# Design review: a 72-residue minibinder against the DUF7341 domain

The target is the DUF7341 domain-containing protein from Micromonosporaceae, possibly one domain of a longer chain.

Target sequence: MMTPTAHADTLTADVDQLTKPIHVAIQGRIITHPSLLDALRDACTPSANSGGNITRRAPTSRPPARLDTIDRLAEIYVGISTWHSRLNLPSPPRNADWQKAVLRAFPAAVPDLAPAIADYLRDEIHDWWRVAAVGSGWRPEQLRKLR

Starting binder: HLESLSARARAVAERARAVAAGDPSLEAVFEEQIFHLDQGRGELSDEEIRQSLRRLLRAIERARRRNRRARR

Folding the sequences together gives this model.
């Protein structure tokens, strides 16, 4: 459905929000939020007062989202590892957050892929974006408005 | 960090580590996830930790097979 240019724009935007800080202008100020991967990682950390960005929560004895978040982060990281191997990309620097560094290299590899493979990768990255957004308390509509 | 887990949880974690061994990207995933589960010990039951480790083991197993095929 989308043209190749529109696919590239969406892919780049998804990767940027997954890997770079997110800036929001509110009432003339710029608020900087962590990247979606960092936000999802932060959501794995226990909190004594489980206040959420989510306005409606089921009353439970423990926050089920934390364990789900740990599992979802693992799934995204494993997906990044698998595509890193499939794309035969160089290893990132040892001092870097390798998941972000590797993912940032994916868009440049896409033009060389067969179209069906490129579509599958774009779809997987968009799914990672959606999972990280929801798991960290963002609504996808909020993030699209920032693009 | 493995030492702080119960014997049953550690057994699952050691299997996941063994499957990840030799693939640096999967080793990194394993170590990060162990860190998160260890940080959550005060709030997660042993059964919850074991189930998360089993899911991690399955994910690493699938990924290891895919990564080996991609390197041919």
């Amino acid at each position: 459905m989308m043209t190749p240019t529109a696919h590239a724009d969406t892919l780049t935007a998804d990767v940027d929000q997954l890997t770079k800080p997110i800036h929001v202008a509110i009432q003339g100020r710029i608020i900087t939020h962590p990247s979606l991967l960092d936000a999802l990682r932060d959501a794995c950390t226990p909190s004594a007062n489980s206040g959420g960005n989510i306005t409606r929560r089921a009353p439970t004895s423990r926050p089920p989202a934390r364990l789900d978040t740990i599992d979802r982060l693992a799934e995204i990281y494993v997906g990044i590892s698998t595509w890193h191997s499939r794309l035969n990309l160089p290893s990132p620097p040892r001092n870097a957050d390798w998941q972000k560094a590797v993912l940032r290299a994916f868009p440049a590899a896409v033009p060389d892929l067969a179209p069906a493979i490129a579509d599958y990768l774009r779809d997987e990255i968009h799914d990672w974006w959606r999972v990280a957004a929801v798991g960290s308390g963002w609504r996808p509509e909020q993030l699209r408005k920032l693009r | 960090h493995l030492e702080s887990l119960s014997a049953r949880a550690r057994a699952v974690a050691e299997r996941a580590r063994a499957v990840a061994a030799g693939d640096p990207s999967l080793e990194a995933v394993f170590e990060e996830q162990i860190f998160h589960l260890d940080q959550g010990r005060g709030e997660l039951s042993d059964e919850e930790i074991r189930q998360s480790l089993r899911r991690l083991l399955r994910a690493i197993e699938r990924a290891r097979r895919r990564n080996r095929r991609a390197r041919r």

Every structure and every binding outcome below is a computed prediction, not a measurement, and any of them could be wrong.

## Round 1: S25→E with N67→Q

For the variant carrying S25→E and N67→Q, we'd expect binding to be much weaker than the current lead's, which at this point is the starting design. The lead stays as it is. S25 sits on the binder's second helix, where it hydrogen-bonds to the target's S81 and touches W98. N67, on the third helix, also hydrogen-bonds to S81 and rests against S85. With both substitutions in place, the model no longer settles on a trustworthy placement, so there are no new contacts to read. Both new side chains are longer than the old ones, and crowding around S81 is a plausible reason. The pair can't tell us which substitution matters more.

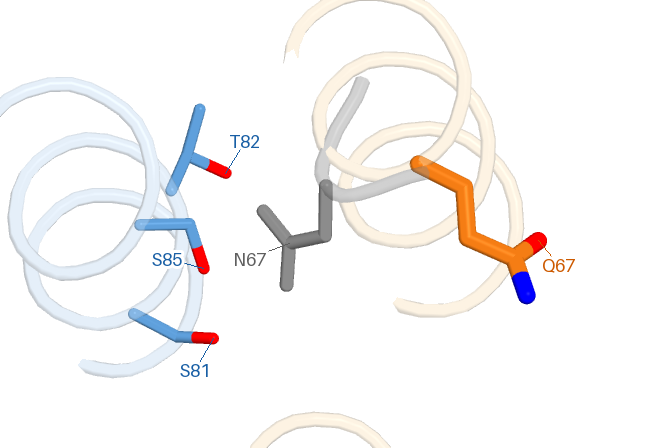
Close-up of N67→Q laid onto the earlier design's pose, with the old side chain in gray, the new one in orange and the target's S81, T82 and S85 in blue. These views use one predicted model apiece and draw its polar contacts as dashes; the discussion ignores those that don't recur across predictions.

## Round 2: R55→E

The R55→E mutant should bind the target far less avidly than the current lead, so it is not carried forward. R55 is on the third helix and forms a salt bridge with the target's D71. Glutamate reverses the charge, and the predicted complex loses its confident arrangement. The likely reason is simple: a negative side chain now faces a negative aspartate, so attraction gives way to repulsion.

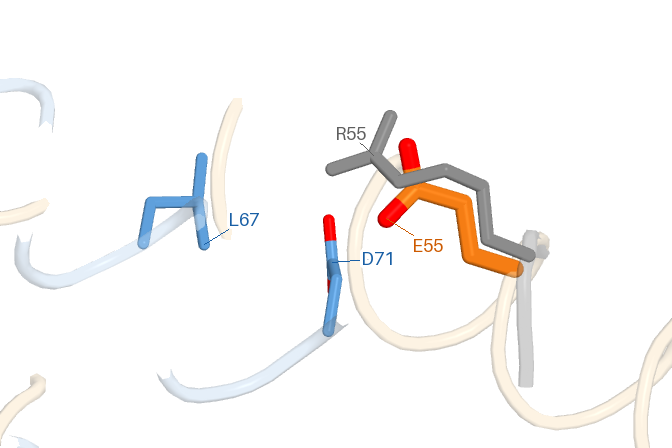
Close-up of R55→E laid onto the earlier design's pose, with the target's L67 and D71.

## Round 3: S25→V with A63→Y

I'd call S25→V plus A63→Y a clear loser for binding the target, going by the prediction, and the current lead stands. S25 again starts with its hydrogen bond to S81 and its contact with W98. A63, on the third helix, has only a light touch on the target's V78 and T82. Valine cannot make the side-chain hydrogen bond that serine makes, and tyrosine is far larger than alanine. Either could contribute, but the model offers no reliable pose for the variant and the two effects can't be separated.

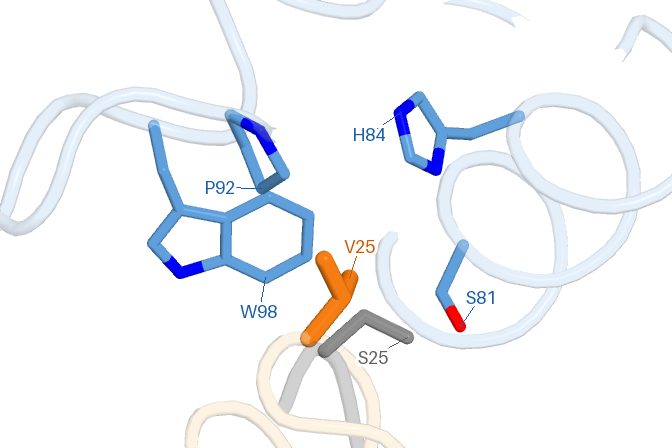
Close-up of S25→V, with the target's S81, H84, P92 and W98.

## Round 4: S52→M

Benchmarked against the current lead, the S52→M variant is predicted to rank far lower for binding, and it is dropped. S52 lies on the third helix, one turn before R55, and hydrogen-bonds to the same target residue, D71. Methionine is longer and nonpolar, so it cannot replace that bond. This probably explains at least part of the drop, although the interface of the variant is too uncertain to inspect.

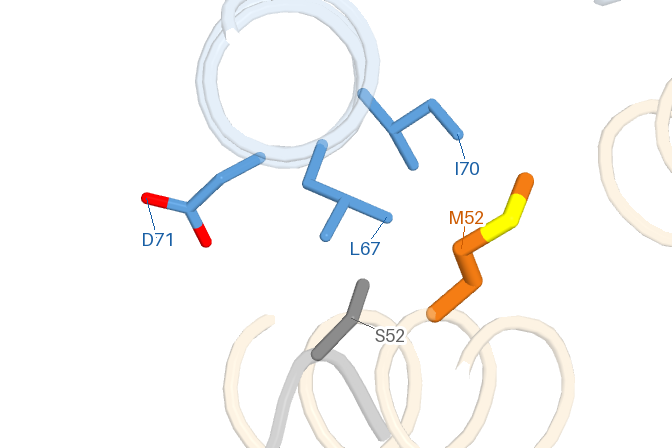
Close-up of S52→M, with the target's L67, I70 and D71.

## Round 5: H36→D

Annotation for H36→D: probably a much worse binder. The current lead is unchanged. H36 is on the second helix, set against the target's R41, C44 and I70. Aspartate is shorter and negatively charged. It might have been hoped to pair with R41, but the prediction shows no dependable pose in which it does. A charged group beside I70 and C44 is the more likely trouble, since neither offers it a partner.

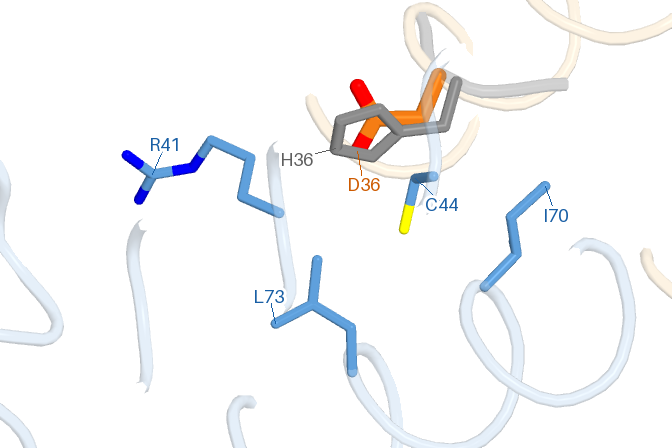
Close-up of H36→D laid onto the earlier design's pose, with the target's R41, C44, I70 and L73.

## Round 6: E43→S

For the E43→S variant, the predicted binding affinity holds steady, and with no gain to bank, the current lead is kept. E43 is near the end of the second helix. In the lead it lies against the target's P46 and forms a salt bridge with the target's R66. Serine is short and uncharged, and it holds no lasting contact with the target. Losing a salt bridge would normally look costly, and the contacts don't explain why it isn't here. The inference is that this pairing adds little in the model.

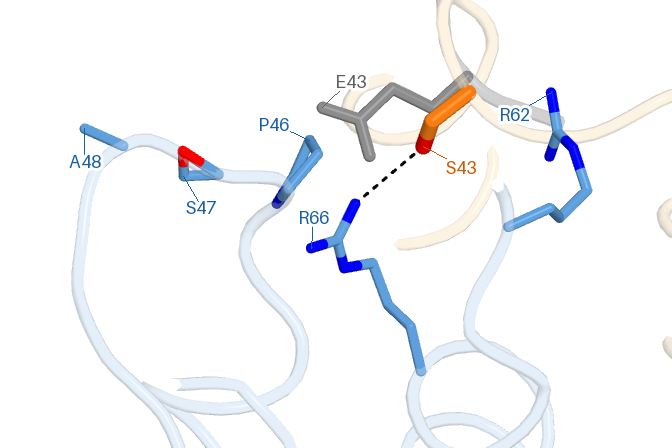
Close-up of E43→S, with the target's P46, S47, A48, R62 and R66.

## Round 7: Q33→L

For the Q33→L variant, we'd expect binding to be weaker than the current lead's, so the lead remains. Q33 is on the second helix. Its side chain hydrogen-bonds to the backbone of the target's I70 and touches A74. Leucine keeps the A74 contact and adds I70 and Y77, so the greasy contact actually grows. What disappears is the hydrogen bond, and leucine has no polar group to restore it. That loss may outweigh the added contact.

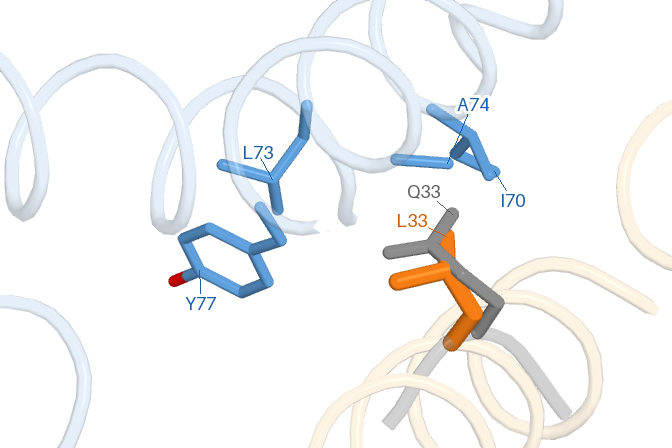
Close-up of Q33→L, with the target's I70, L73, A74 and Y77.

## Round 8: V29→L with E32→F

The V29→L, E32→F double mutant should bind the target far less avidly than the current lead, and it goes no further. Both residues are on the second helix and both touch the target's Y77. E32 also forms a salt bridge with R41. Phenylalanine removes the negative charge that pairs with R41, which is a likely cost. V29→L is a milder change, one nonpolar side chain for a slightly larger one, but it isn't tested alone. With no confident structure for the pair, its share stays unknown.

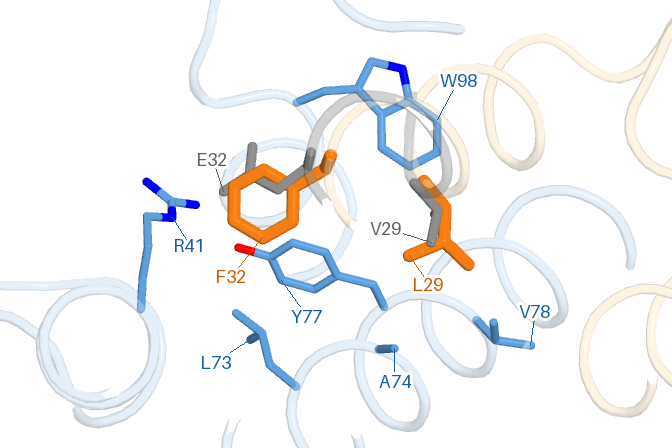
Close-up of V29→L and E32→F, with the target's R41, L73, A74, Y77, V78 and W98.

## Round 9: A70→L

I'd call A70→L a loser for binding the target, again as a prediction, and the current lead holds. A70 is near the end of the third helix, where it touches the target's S85 and R86. Leucine stays against R86 but lets go of S85. Nearby, the binder's N67 loses its hydrogen bond to S81. The bulkier side chain may be disturbing its neighbors more than it helps at R86.

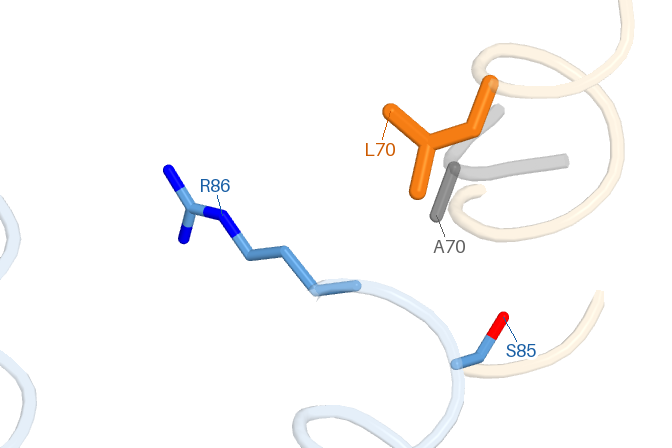
Close-up of A70→L, with the target's S85 and R86.

## Round 10: R71→K

Benchmarked against the current lead, the R71→K variant is predicted to rank equally for binding, so the lead is retained. R71 is the next-to-last residue of the binder, on the third helix, and it has no lasting contact with the target. Lysine has none either. The positive charge is preserved at a position that is doing little, which fits a neutral result. The model also shows the binder's A59 settling against V78, with no visible benefit.

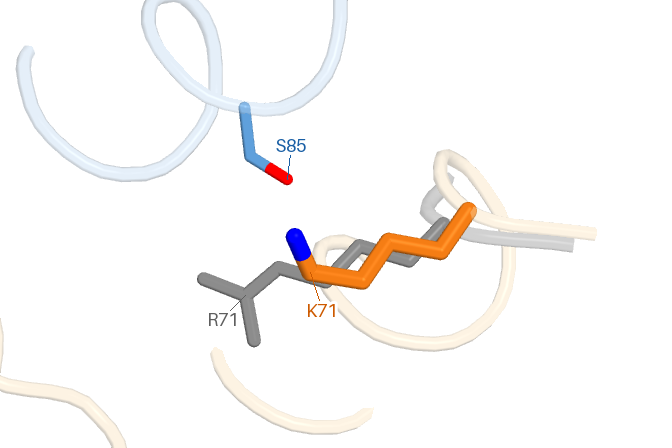
Close-up of R71→K, with the target's S85.

## Round 11: E48→Y with A59→L

Annotation for E48→Y with A59→L: probably a much worse binder. The current lead carries on unaltered. E48, on the third helix, touches the target's R62 and L67 and forms a salt bridge with R62. A59, further along the same helix, only grazes V78. Tyrosine gives up the negative charge that pairs with R62, a reasonable suspect. Leucine's extra bulk at 59 is another, and with the pose unresolved neither can be singled out.

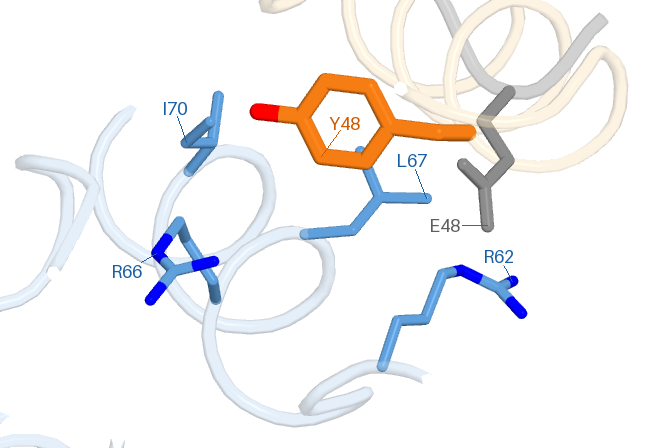
Close-up of E48→Y laid onto the earlier design's pose, with the target's R62, R66, L67 and I70.

## Round 12: S25→G

For the S25→G variant, the predicted binding affinity improves, and this design becomes the current lead. Glycine has no side chain, so the hydrogen bond from S25 to S81 goes, and only faint contact remains with S81, W98 and Q99. In exchange, the binder's V29 gains a contact with V78. On a simple contact count this would not look like progress. The likely reason is size: with nothing projecting at position 25, the second helix may sit more comfortably against the target.

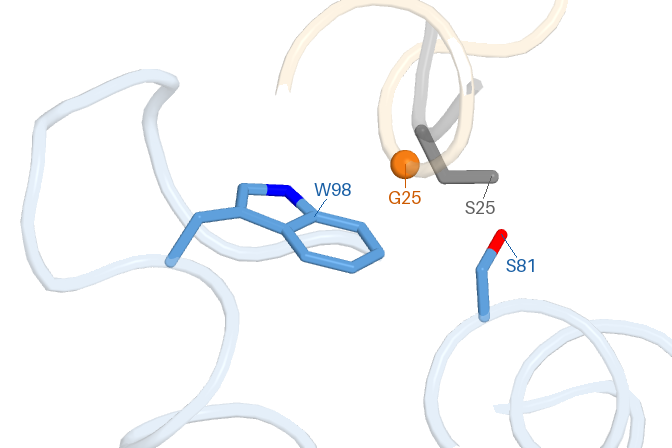
Close-up of S25→G, with the target's S81 and W98.

## Round 13: L56→V with A59→E

For the variant with L56→V and A59→E, we'd expect binding to be much weaker than the current lead's, and the S25→G design stays in place. Both residues are on the third helix. L56 makes slight contact with the target's A74, and A59 lies against V78. Glutamate puts a charge next to a nonpolar valine, which is a probable penalty. The leucine-to-valine change is smaller, but its effect is not isolated, and the model gives no firm pose to examine.

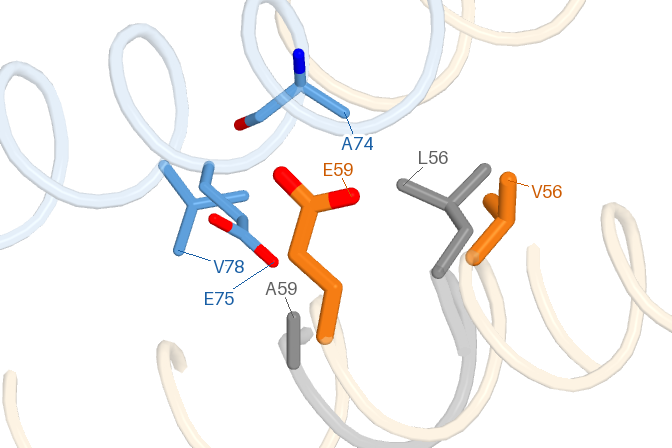
Close-up of L56→V and A59→E laid onto the earlier design's pose, with the target's A74, E75 and V78.

## Round 14: P24→E with A70→T

The P24→E, A70→T double mutant should bind the target more avidly than the current lead, and both substitutions are carried forward. P24, at the start of the second helix, has no steady contact in the lead. Glutamate there hydrogen-bonds to the target's S91 and lies against W98. A70 also has no steady contact in this lead, while threonine reaches R86. Q33 loses both its hydrogen bond to the backbone of I70 and its contact with A74, so the gain comes despite a loss. New polar and surface contacts at the two ends probably help, but the credit can't be divided between them.

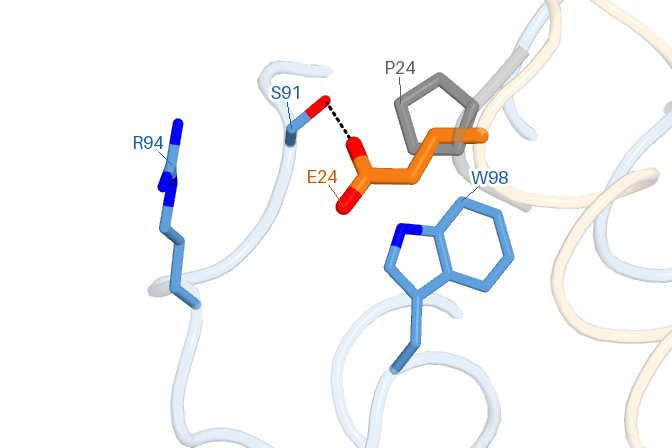
Close-up of P24→E, with the target's S91, R94 and W98.

## Round 15: H36→L

I'd call H36→L a winner for binding the target, as far as the prediction goes, and it becomes the current lead. Position 36 keeps the same two target neighbors, C44 and I70, so the difference lies in the kind of side chain. Leucine is nonpolar and probably suits this pair better than histidine does, just as a charged aspartate suited it worse. Elsewhere, V29 drops its contact with A74, and the binder's R71 comes up against R86, an awkward meeting of two positive charges.

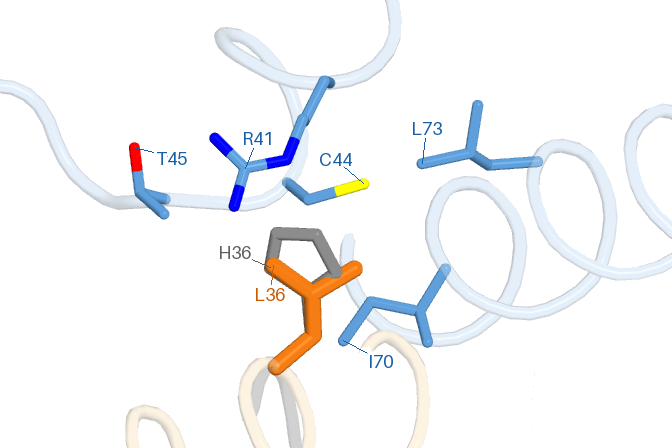
Close-up of H36→L, with the target's R41, C44, T45, I70 and L73.

## Round 16: A59→L with R66→I

Benchmarked against the current lead, the A59→L, R66→I variant is predicted to rank lower for binding, so it is set aside. R66, on the third helix, is busy in the lead: it hydrogen-bonds to the target's T82, touches W83 and Y120, and forms a salt bridge with E124. Isoleucine keeps only T82 and W83. Leucine at 59 gains contact with A74, E75 and V78. The pose also shifts: the binder's R58 picks up salt bridges with D71 and E75, while E32 loses its own with R41. Losing charge pairing at R66 and E32 may matter, but the two substitutions and the shift are tangled together.

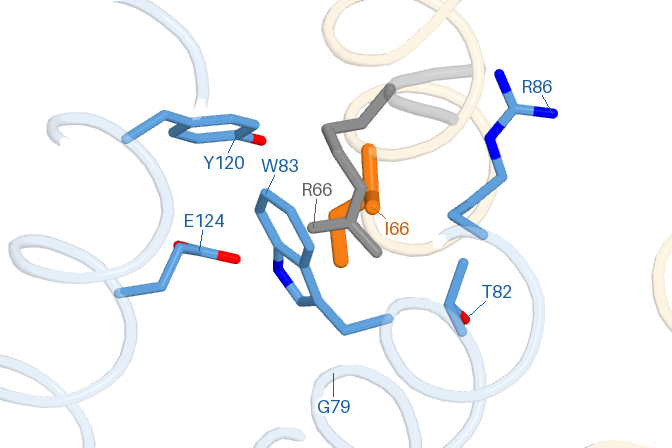
Close-up of R66→I, with the target's G79, T82, W83, R86, Y120 and E124.

## Round 17: A63→S with R66→I

Annotation for A63→S with R66→I: probably a neutral change, and the current lead is kept. Serine at 63 exchanges its contact with T82 for a hydrogen bond to the same residue. Isoleucine at 66 touches T82 but gives up the salt bridge with E124. R71 also moves away from R86, which removes a clash of like charges. Gains and losses may roughly cancel, though the contacts alone don't prove it.

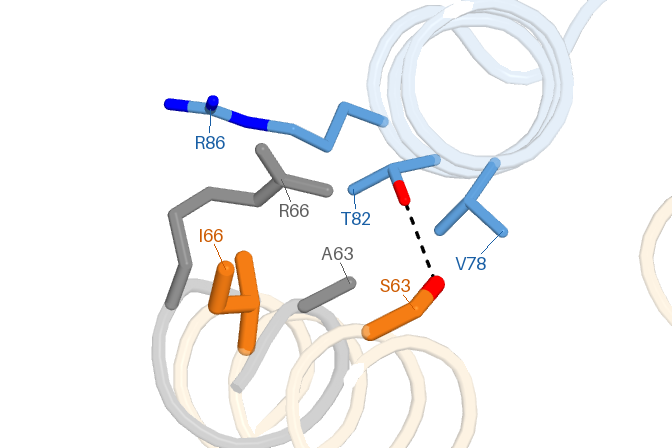
Close-up of A63→S and R66→I, with the old binder laid onto the new pose and the target's V78, T82 and R86.

## Round 18: A63→S

For the A63→S variant, the predicted binding affinity declines sharply, and the current lead survives. On its own, serine loses the contact with T82 and the binder lands in a different pose. That is a surprise after the previous round, where the same substitution came with R66→I at no predicted cost. The contacts don't explain why the combination is tolerated and the single change is not.

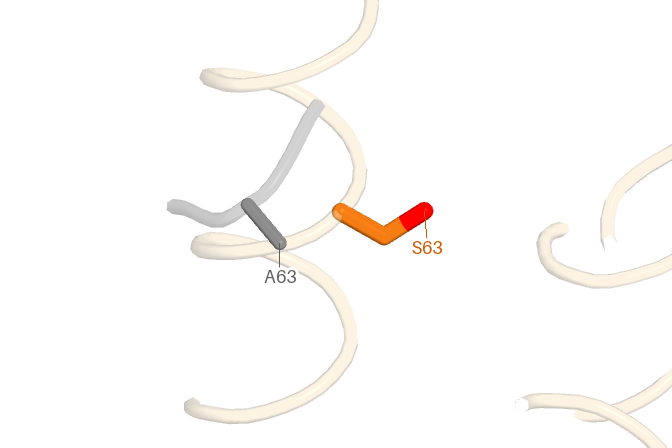
Close-up of A63→S, with the old binder laid onto the new pose and no target residue close enough to be drawn.

## Round 19: T70→R

For the T70→R variant, we'd expect binding to be much weaker than the current lead's, so threonine stays. In the lead, T70 hydrogen-bonds to the target's R86 through both its side chain and its backbone, and it touches I117 and Y120. Arginine is much larger and brings a positive charge to a positively charged neighbor. Repulsion, crowding or both could explain why no convincing pose emerges.

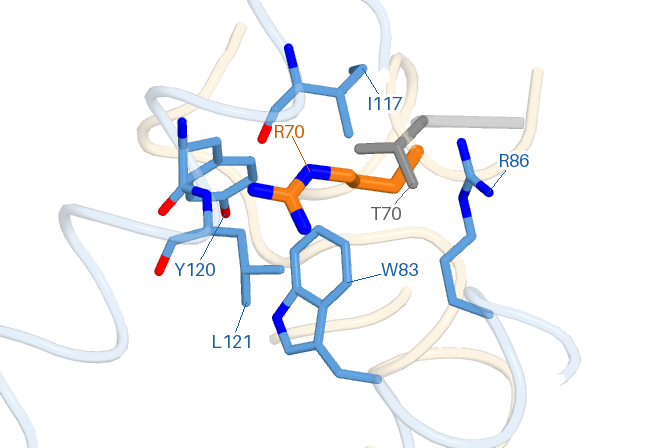
Close-up of T70→R laid onto the earlier design's pose, with the target's W83, R86, I117, Y120 and L121.

## The design that comes out ahead

The overall best is the design from round 15. It differs from the start by P24→E, S25→G, H36→L and A70→T, and it is predicted to bind far more strongly than the starting design.

Final binder: HLESLSARARAVAERARAVAAGDEGLEAVFEEQIFLLDQGRGELSDEEIRQSLRRLLRAIERARRRNRRTRR

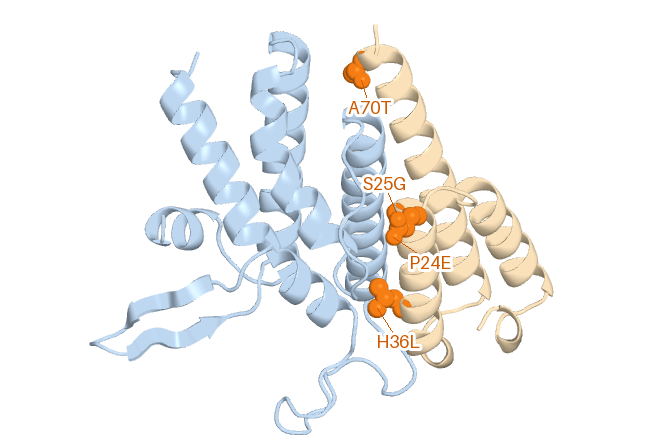
The whole final complex, with the target in pale blue, the binder in pale orange and the side chains that differ from the start as orange spheres.

## What this target wants from a binder

The predictions favor a binder that lays two helices on the target and matches each patch with its own chemistry. Around the target's D71, they favor a small hydrogen-bonding residue at 52 and a positive one at 55. Methionine at 52 and glutamate at 55 each fare much worse alone, which makes this the clearest polar requirement.

At C44 and I70, position 36 favors a nonpolar side chain: leucine is predicted to beat histidine, and aspartate falls far behind it. Keep the negative charge at 32 near R41 and at 48 near R62 or L67 as a cautious default, because the substitutions there came only in pairs. Position 43 looks freer, since serine is predicted to do as well as glutamate.

Near S81, position 25 favors glycine. Valine and glutamate did badly there, but only alongside other changes. Glutamate at 24 reaches S91 and W98 and is worth keeping, though it arrived together with threonine at 70. By R86, position 70 seems to want something modest in size: leucine and arginine both lose ground, and arginine adds a like charge.

Positions 59 and 63 call for restraint. Every substitution at 59 came with a partner and none helped, while serine at 63 is costly alone yet neutral beside isoleucine at 66. That makes R66 useful on paper, with its link to E124, but not clearly essential. At 33, leucine is predicted to be worse than glutamine, even though the final design no longer relies on glutamine's contacts.

Above all, the predictions warn against judging a substitution by the number of contacts it adds. Leucine at 33 gains some and loses ground; glycine at 25 gives some up and moves ahead.